Designing an antibody against a helix-turn-helix protein from Flavobacterium

The target is a helix-turn-helix domain-containing protein from Flavobacterium, a family best known for binding DNA. The site poses a mixed chemical problem: exposed aromatic and aliphatic side chains, which want greasy partners, sit right beside lysines and arginine, which want negative charge or hydrogen bonds. A binder has to serve both without burying a charge against grease. Every structure and binding outcome here is a computed estimate from predicted interfaces; nothing has been measured.

Target: MMESLTPLSNFFSAIEKDYRISITHIGIYAALLQFRMDKGLINPIQVFSFEIMYLAKISAPTTYLKCVKELSEYGYIKYEPSFKRNKGSKVYFIDPEN
Starting antibody, heavy (H:) and light (L:) variable domains: VH: EVQLVESGGGVVQPGRSLRLSCAASGFTFSSSAMHWVRQAPGKGPEWVAVIWHSGDDSHSADSVKGRFTISRDNSFNTLYLQMNSLGPEDTAVYYCARILDPFDLDPDSDVEYFWGQGTLVTVSS VL: QSVLTQPPSVSGAPGQRVTISCTGSSSNGELGDAVHWYQQLPGRAPKLLIFDDDERASGVPDRFSGSKSGTSASLAITGLQTEDEAYYYCQSNDLTLLEIVFGGGTKVTVL

Predicted complex (target, then binder):
Amino acid sequence: MMESLTPLSNFFSAIEKDYRISITHIGIYAALLQFRMDKGLINPIQVFSFEIMYLAKISAPTTYLKCVKELSEYGYIKYEPSFKRNKGSKVYFIDPEN
Amino acid sequence: EVQLVESGGGVVQPGRSLRLSCAASGFTFSSSAMHWVRQAPGKGPEWVAVIWHSGDDSHSADSVKGRFTISRDNSFNTLYLQMNSLGPEDTAVYYCARILDPFDLDPDSDVEYFWGQGTLVTVSS
Amino acid sequence: QSVLTQPPSVSGAPGQRVTISCTGSSSNGELGDAVHWYQQLPGRAPKLLIFDDDERASGVPDRFSGSKSGTSASLAITGLQTEDEAYYYCQSNDLTLLEIVFGGGTKVTVL
Repeated sequence: MMESLTPLSNFFSAIEKDYRISITHIGIYAALLQFRMDKGLINPIQVFSFEIMYLAKISAPTTYLKCVKELSEYGYIKYEPSFKRNKGSKVYFIDPEN
Repeated sequence: EVQLVESGGGVVQPGRSLRLSCAASGFTFSSSAMHWVRQAPGKGPEWVAVIWHSGDDSHSADSVKGRFTISRDNSFNTLYLQMNSLGPEDTAVYYCARILDPFDLDPDSDVEYFWGQGTLVTVSS
Repeated sequence: QSVLTQPPSVSGAPGQRVTISCTGSSSNGELGDAVHWYQQLPGRAPKLLIFDDDERASGVPDRFSGSKSGTSASLAITGLQTEDEAYYYCQSNDLTLLEIVFGGGTKVTVL
């Protein structure tokens, strides 16, 4: 339980002055953490867009795809997309450095 | 049995408008993303647009953006394409389709991917 | 508009194997990670044959197979039959443009 909250605290600290990050990005990141917790805190997780969109309350797939790519481009996750019906995309959570 | 029936095609002069319709049956239309795909004579298919299940969101190919509008009426299981400012490059058979796309992947959904028989649009002076 | 590259035609005698290539011409020159294949019989709409590189759609005979390696995908037809004479199209995506892209098509002729 405590381990699931530390990544979120670290994320909020990291984005404090990053004005590129919107409420949509925050929602996606939180949904990814919830999904990871449900899968036993594995890294990476494998997800379909609809699974994260449901948790993050996102209705537009193009919005999701743009924002998840931006989270990766900005260095908050590593996103490896897959568009196969039976294979989810990989999302790697980035551990903070000591 | 899944059926997709397009209508509204015809011969029009350049600069004119047409509205295409697609009547859907045999599947849960309101739960599916729907697409328009066109095919010019002797060429491969060209994706035109997608509209997601609620009808609140859509996305179009750059080649038609600003001229074509995709819409749907889930009460009547009908998909539409409003085509404005038509030119000769828009001459094609227009298909209503349920296709595999990166925007609406659900491994638990029924995988019936269908194209209608198409409706011909000819833009000619 | 991006168009995936396919040979314009291939031919074979009944019983032979033919292959059709599909290579990327998306905005960054890449083929998307999932490739789908369609058969279009004369006067008919395209019908899905292969999805996700190598998965056969329901009712498709196992003499149709797909594969993908690097930037190229391939559809193979073994035991070629006269009813296989059709146009074949590949489909992938361009995530940069948020578009679905198709190949220009390959005519299969049975000799």

Numbering runs sequentially along each chain shown, so it does not follow the usual antibody schemes. In the starting model, H:Trp52 and H:His59 cover target Pro61 and Thr62, while the long CDR-H3 loop reaches target Phe48, Phe50, Leu65, Phe83 and Arg85. The light chain supplies acidic residues around target Ser82, Lys84 and Arg85. Each variant below changes two residues of the working design, the best one so far.

Variant 1. Next to the working design, the H:Asp57 to Phe and L:Asn93 to Ile variant is predicted to bind the target about equally well, so the working design stays. In CDR-H2, Asp57 rests on target Ala60; Phe57 spreads over Ala60, Pro61 and Thr62. In CDR-L3, Ile93 packs against target Phe83, which Asn93 only grazes. However, H:Trp52 lets go of target Thr62 and H:Ser109 loses its backbone hydrogen bond to target Arg85. The added greasy contact is probably offset by these losses.

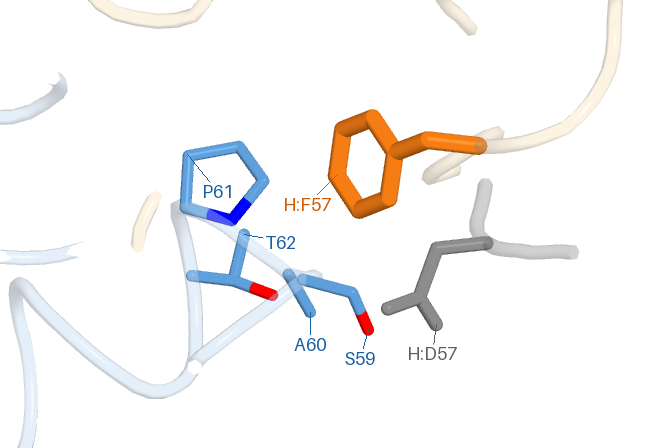
Close-up of H:Asp57 to Phe near target Ser59, Ala60, Pro61 and Thr62, with the old side chain gray, the new one orange and the target blue. Throughout, dashed lines are the polar contacts of just the one model drawn; a bond that most other predictions lack is treated as absent in the text.

Variant 2. Against the target, H:Leu105 to Lys with L:Leu98 to Ile makes for a binder predicted to be about unchanged, and the working design stays. In CDR-H3, Leu105 has only light contact with the target; Lys105 packs on target Phe48, and its side chain hydrogen-bonds to the backbone of Ser82, Lys84 and Lys87. In CDR-L3, Ile98 gains target Leu65. H:His59 loses Thr62. Placing a positive charge in an already basic neighborhood may cancel some of the gain.

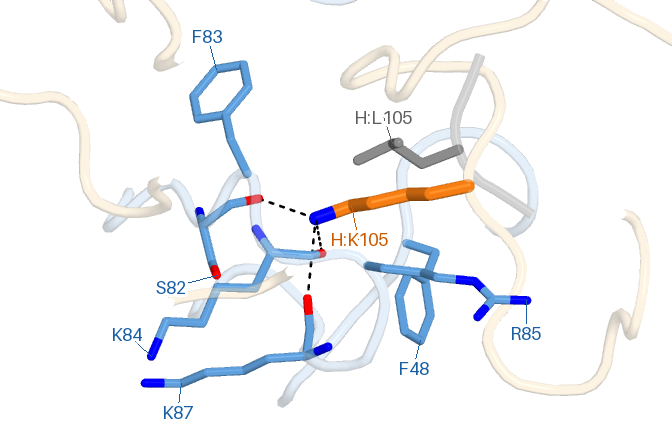
Close-up of H:Leu105 to Lys near target Phe48, Ser82, Phe83, Lys84, Arg85 and Lys87.

Variant 3. Once H:Asp108 to Ser and L:Asp33 to Tyr are made, the predicted interaction with the target is strengthened, and this variant becomes the working design. In CDR-L1, Asp33 hydrogen-bonds to target Ser82 and to the backbone of Phe83. Tyr33 gives up those bonds and packs on target Pro81 and Phe83 instead, where an aromatic ring plausibly suits greasy neighbors. In CDR-H3, residue 108 has no steady target contact before or after. The two swaps came together, so neither can claim the gain.

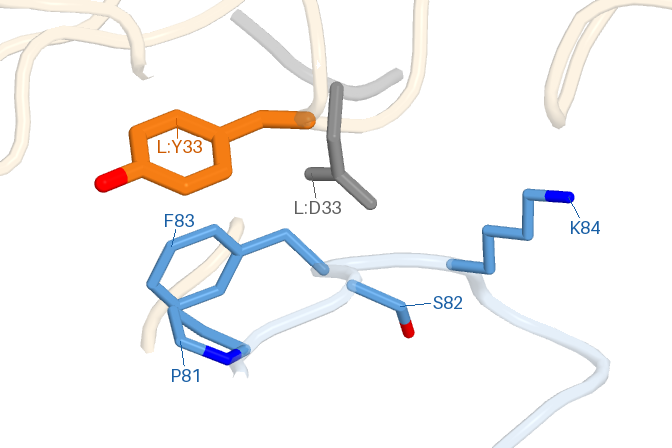
Close-up of L:Asp33 to Tyr near target Pro81, Ser82, Phe83 and Lys84.

Variant 4. Introduce L:Glu55 to Phe and L:Asn93 to Val, and what you get is a large predicted decline in binding; the working design stays. In CDR-L2, residue 55 only brushes target Asn86, as Glu or as Phe. In CDR-L3, Val93 packs on target Phe83 just as Asn93 does. The contacts therefore do not explain the size of the drop. One possibility is that Phe55 leaves a greasy ring largely without a partner.

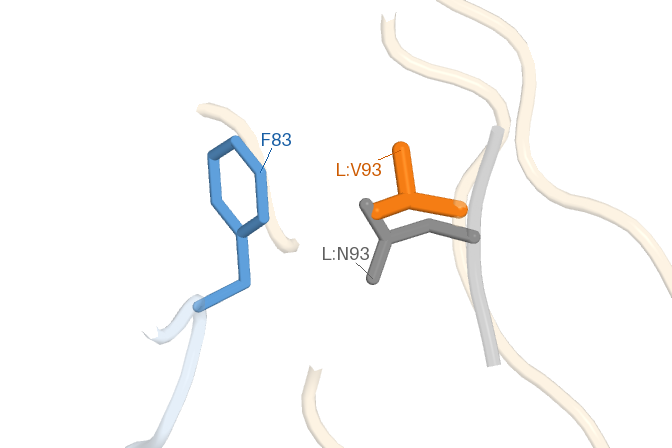
Close-up of L:Asn93 to Val beside target Phe83.

Variant 5. For the H:Pro102 to Leu and L:Tyr33 to Trp variant, the interface with the target is predicted to be far worse, and the working design stays. In CDR-H3, Leu102 keeps target Phe83 and adds Leu65. In CDR-L1, Trp33 holds the same Pro81 and Phe83 as Tyr33. Elsewhere, L:Asp52 loses its hydrogen bond to the backbone of target Asn86 and L:Leu98 leaves Leu65. The larger Trp may crowd its surroundings, but the contacts do not settle which swap does the harm.

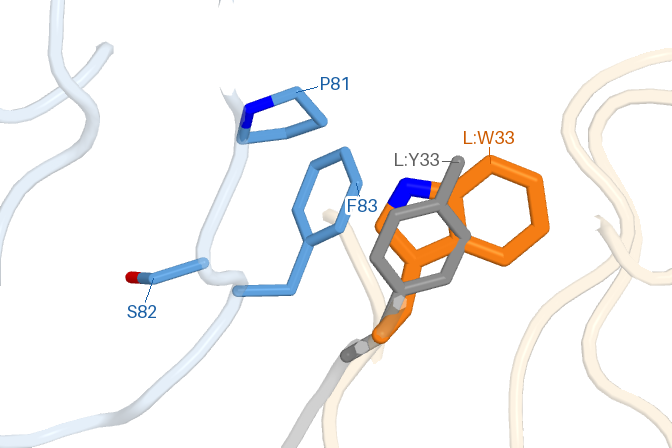
Close-up of L:Tyr33 to Trp near target Pro81, Ser82 and Phe83.

Variant 6. Bearing the H:Phe103 to Tyr and H:Pro107 to Trp substitutions, the binder is predicted to bind the target less strongly, so the working design stays. Both residues are in CDR-H3. Tyr103 still packs on target Leu65 and gains a backbone hydrogen bond to Ser49; Trp107 trades target Phe48 for Phe50. The cost shows elsewhere: H:His59 loses Thr62, and L:Ala34 loses both Lys84 and its backbone hydrogen bond with Ser82. The bulk of Trp may be what disturbs the fit.

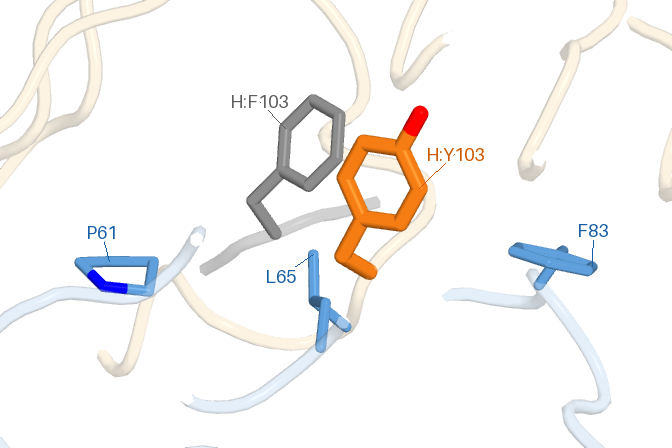
Close-up of H:Phe103 to Tyr near target Pro61, Leu65 and Phe83.

Variant 7. Next to the working design, the H:Phe103 to Asp and H:Pro107 to Ser variant is predicted to bind the target far worse, and the working design stays. Before the swaps, Phe103 packs on target Leu65 and Pro107 on Phe48. Afterward the model is too uncertain for any contact to be read from it. A likely reason is that a charged and a small polar side chain replace two greasy ones facing greasy target residues.

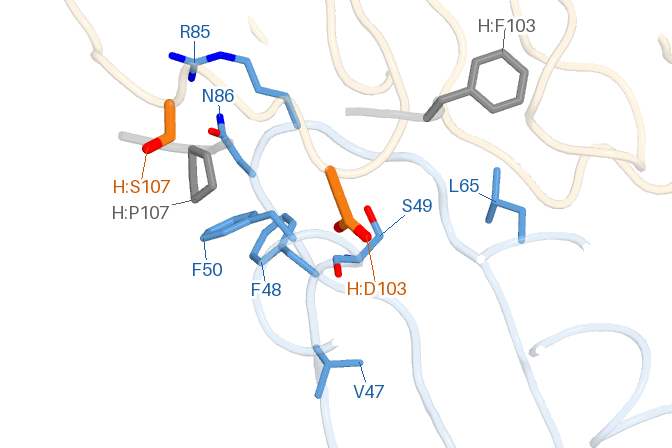
H:Phe103 to Asp and H:Pro107 to Ser laid onto the earlier design's pose, with target Val47, Phe48, Ser49, Phe50, Leu65, Arg85 and Asn86.

Variant 8. Against the target, H:Pro102 to Leu with H:Asp106 to Arg makes for a better binder by prediction, and this variant becomes the working design. In CDR-H3, Leu102 stays on target Phe83 as Pro102 does, and Arg106 stays on Phe50 as Asp106 does. Nearby, H:Pro107 also reaches Phe50 and H:Ser108 gains a backbone hydrogen bond to Arg85, while L:Asp52 loses its bond to the backbone of Asn86. Arg's longer side chain may cover Phe50 better than Asp, though the pair cannot be separated.

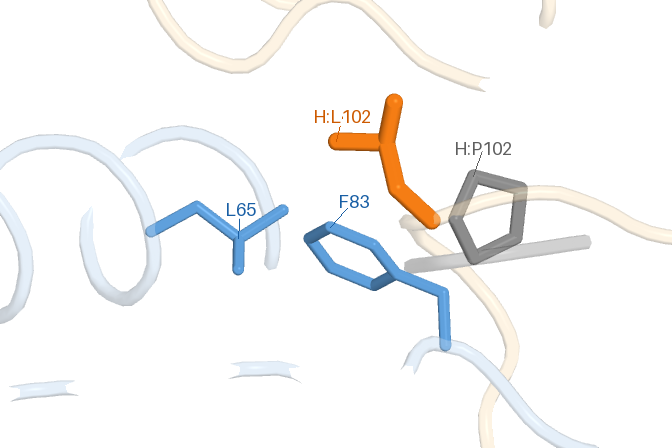
Close-up of H:Pro102 to Leu near target Leu65 and Phe83.

Variant 9. Once L:Tyr33 to Asp and L:Asn93 to Ala are made, the predicted interaction with the target is undermined, and the working design stays. Asp33 recovers the hydrogen bonds to target Ser82 and the backbone of Phe83 but gives up packing on Pro81 and Phe83. Ala93 loses Phe83 altogether, and L:Ala34 loses its backbone hydrogen bond with Ser82. Less side chain against Phe83 is the probable cause, with both swaps contributing to that loss of cover.

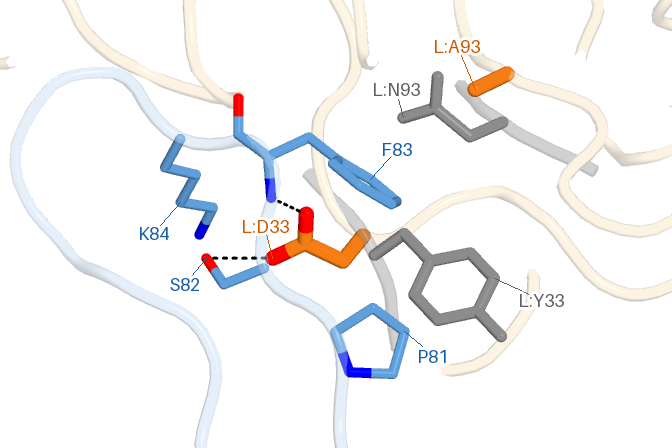
Close-up of L:Tyr33 to Asp and L:Asn93 to Ala near target Pro81, Ser82, Phe83 and Lys84.

Variant 10. Introduce H:Ala33 to Thr and H:Asp57 to Asn, and what you get is a predicted improvement in binding; this variant becomes the working design. In CDR-H1, residue 33 has no steady target contact as Ala or as Thr. In CDR-H2, Asn57 rests on target Ala60 exactly as Asp57 does, without the charge. The listed contacts do not explain the gain, and it cannot be assigned to either swap.

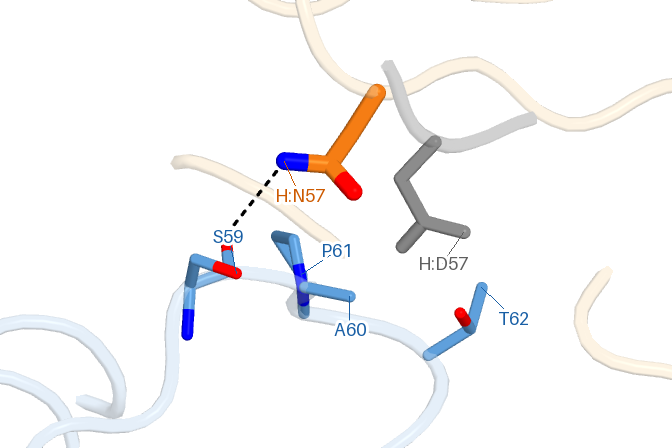
Close-up of H:Asp57 to Asn near target Ser59, Ala60, Pro61 and Thr62.

Variant 11. For the H:Leu100 to Gln and L:Asp52 to Thr variant, the interface with the target is predicted to be far worse, and the working design stays. In CDR-H3, Gln100 moves from target Arg85 to Phe83, and H:Leu102 loses both Leu65 and Phe83. In CDR-L2, Thr52 still touches Lys84 but drops Asp52's hydrogen bond to the backbone of Arg85. Losing a negative charge beside two basic residues probably hurts, though Gln100 may share the blame.

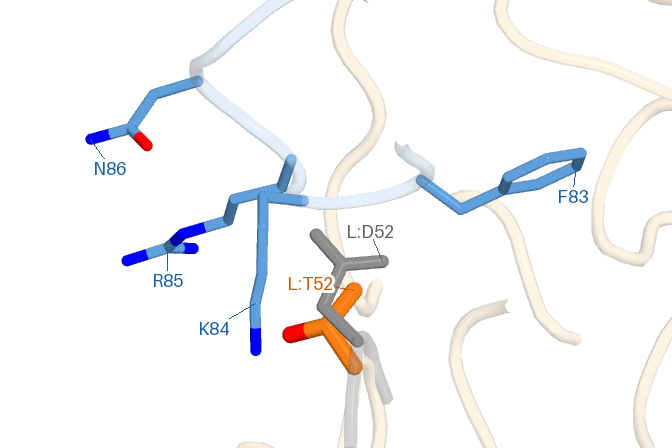
Close-up of L:Asp52 to Thr near target Phe83, Lys84, Arg85 and Asn86.

Variant 12. Bearing the H:Leu102 to Val and H:Phe103 to Gly substitutions, the binder is predicted to bind the target far less strongly, and the working design stays. Val102 keeps target Phe83 but loses Leu65. Phe103 packs on Pro61, Thr62 and Leu65; Gly103 has at most a faint touch on Ser49 and Pro61. With no side chain, Gly cannot fill the greasy space Phe occupies, which likely accounts for much of the damage.

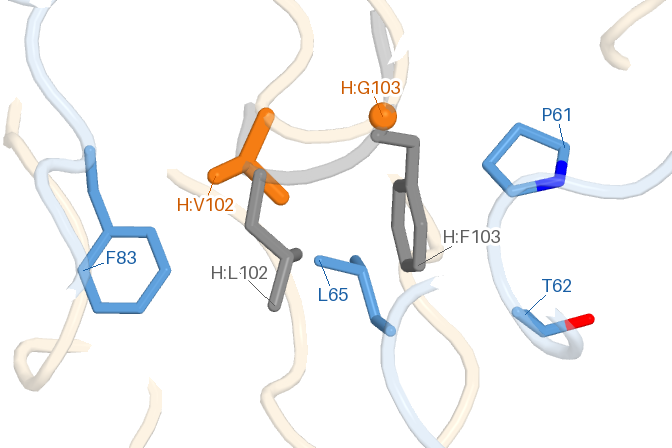
Close-up of H:Leu102 to Val and H:Phe103 to Gly near target Pro61, Thr62, Leu65 and Phe83.

Variant 13. Next to the working design, the H:Leu102 to Pro and L:Tyr33 to Asp variant is predicted to bind the target far worse, so the working design stays. Pro102 holds target Phe83 but not Leu65. Asp33 again exchanges packing on Pro81 and Phe83 for hydrogen bonds to Ser82 and the backbone of Phe83. H:Asn57 gains a hydrogen bond to Ser59, which does not compensate. Reduced greasy cover is the likely reason, shared between the swaps.

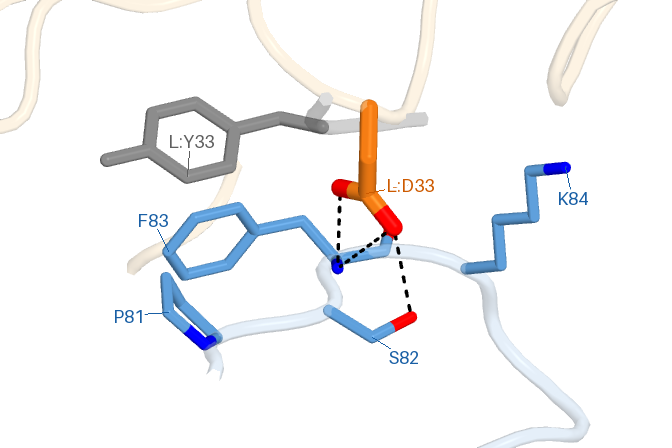
Close-up of L:Tyr33 to Asp near target Pro81, Ser82, Phe83 and Lys84.

Variant 14. Against the target, L:Asp52 to Glu with L:Leu98 to Tyr makes for a far worse binder by prediction, and the working design stays. Glu52 keeps Asp52's contacts and even adds a salt bridge with target Arg85. In CDR-L3, Tyr98 holds Leu65 but trades Thr62 for Lys66. H:Ser108 loses its backbone hydrogen bond to Arg85, and L:Ala34 leaves Lys84. The longer or bulkier side chains may push neighbors out of place; the new salt bridge does not rescue the result.

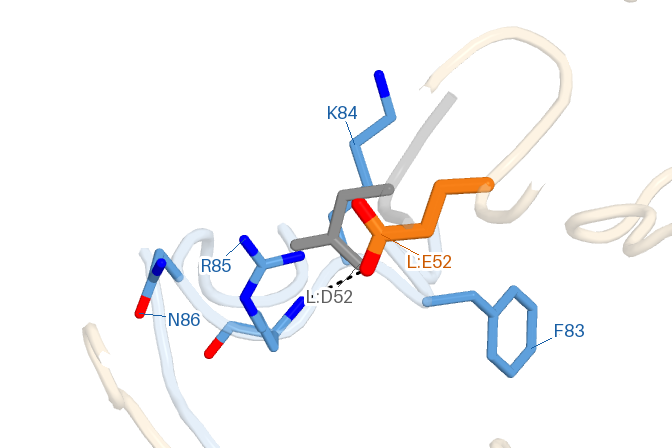
Close-up of L:Asp52 to Glu near target Phe83, Lys84, Arg85 and Asn86.

Variant 15. Once H:Leu105 to Ile and L:Tyr33 to Asp are made, the predicted interaction with the target is preserved about as in the working design, which stays. Ile105 keeps target Phe83 and adds Phe48. Asp33 makes its usual exchange of packing for hydrogen bonds. L:Ala34 shifts from Lys84 to Phe83 and loses its backbone bond with Ser82. The extra greasy contact from Ile may balance what Tyr33 gave.

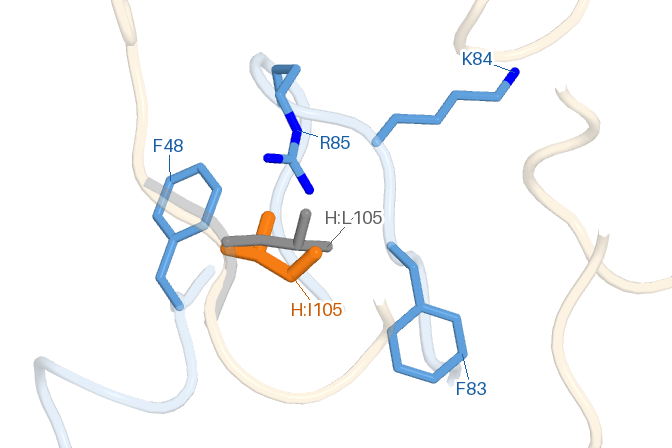
Close-up of H:Leu105 to Ile near target Phe48, Phe83, Lys84 and Arg85.

Variant 16. Introduce H:Arg106 to Val and L:Gly32 to Ser, and what you get is a predicted decline in binding; the working design stays. Val106 still packs on target Phe50, but H:Pro107 no longer does. In CDR-L1, Gly32 grazes Pro81, and Ser32 has no steady contact. Val is shorter than Arg and may cover Phe50 less fully, though Ser32 could also contribute.

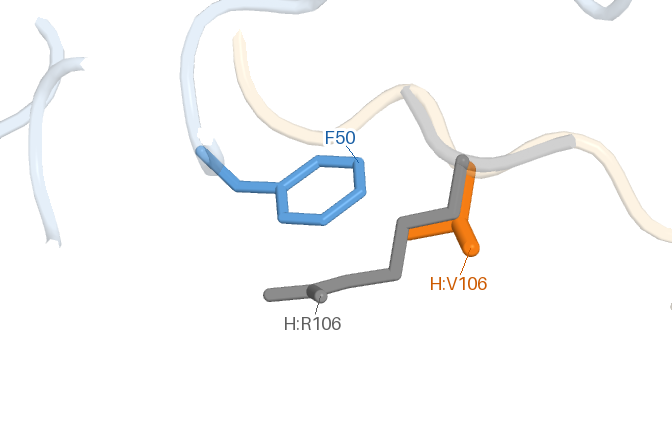
Close-up of H:Arg106 to Val beside target Phe50.

The best design overall is variant 10, predicted to bind far better than the starting antibody. It carries H:Ala33 to Thr, H:Asp57 to Asn, H:Pro102 to Leu, H:Asp106 to Arg, H:Asp108 to Ser and L:Asp33 to Tyr.

Best design: VH: EVQLVESGGGVVQPGRSLRLSCAASGFTFSSSTMHWVRQAPGKGPEWVAVIWHSGDNSHSADSVKGRFTISRDNSFNTLYLQMNSLGPEDTAVYYCARILDLFDLRPSSDVEYFWGQGTLVTVSS VL: QSVLTQPPSVSGAPGQRVTISCTGSSSNGELGYAVHWYQQLPGRAPKLLIFDDDERASGVPDRFSGSKSGTSASLAITGLQTEDEAYYYCQSNDLTLLEIVFGGGTKVTVL

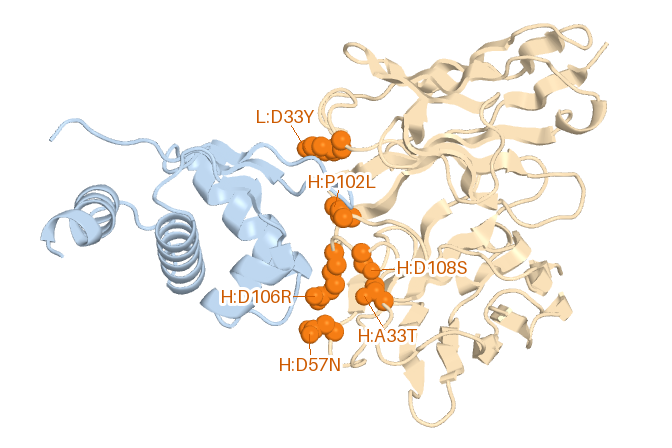
The whole final complex, target pale blue and binder pale orange, with side chains that differ from the start as orange spheres.

What this target wants from a binder

The predictions favor a greasy CDR-H3 core. H:Phe103, over target Pro61, Thr62 and Leu65, is the clearest case: Tyr, Asp and Gly all appear in weaker variants, though always beside a second swap. H:Leu102 serves target Leu65 and Phe83, and going back to Pro or down to Val accompanies large losses; Leu itself also appears in one failed pair. H:Pro107 is best left alone, since neither Trp nor Ser came through. At H:106, facing target Phe50, a long Arg looks better than Asp or Val, while H:105 tolerates Leu, Lys or Ile.

On the basic side, the predictions favor keeping L:Asp52 by target Lys84 and Arg85. Thr loses a hydrogen bond there, and Glu fails despite an added salt bridge, so charge alone is not enough. L:Asp53, never varied, forms a salt bridge with Lys84. Around target Phe83, L:33 accepts Tyr, and Asp can sometimes stand in, but Trp is a risk. L:93 should keep some side chain: Ala loses the contact, while Ile is tolerated. L:98 suits an aliphatic residue better than Tyr.

What to avoid, then, is charge or empty space where Phe103 sits, added bulk in already packed spots, and trust in any single new contact. Because every variant paired two swaps, these lessons remain provisional until each change is tested alone.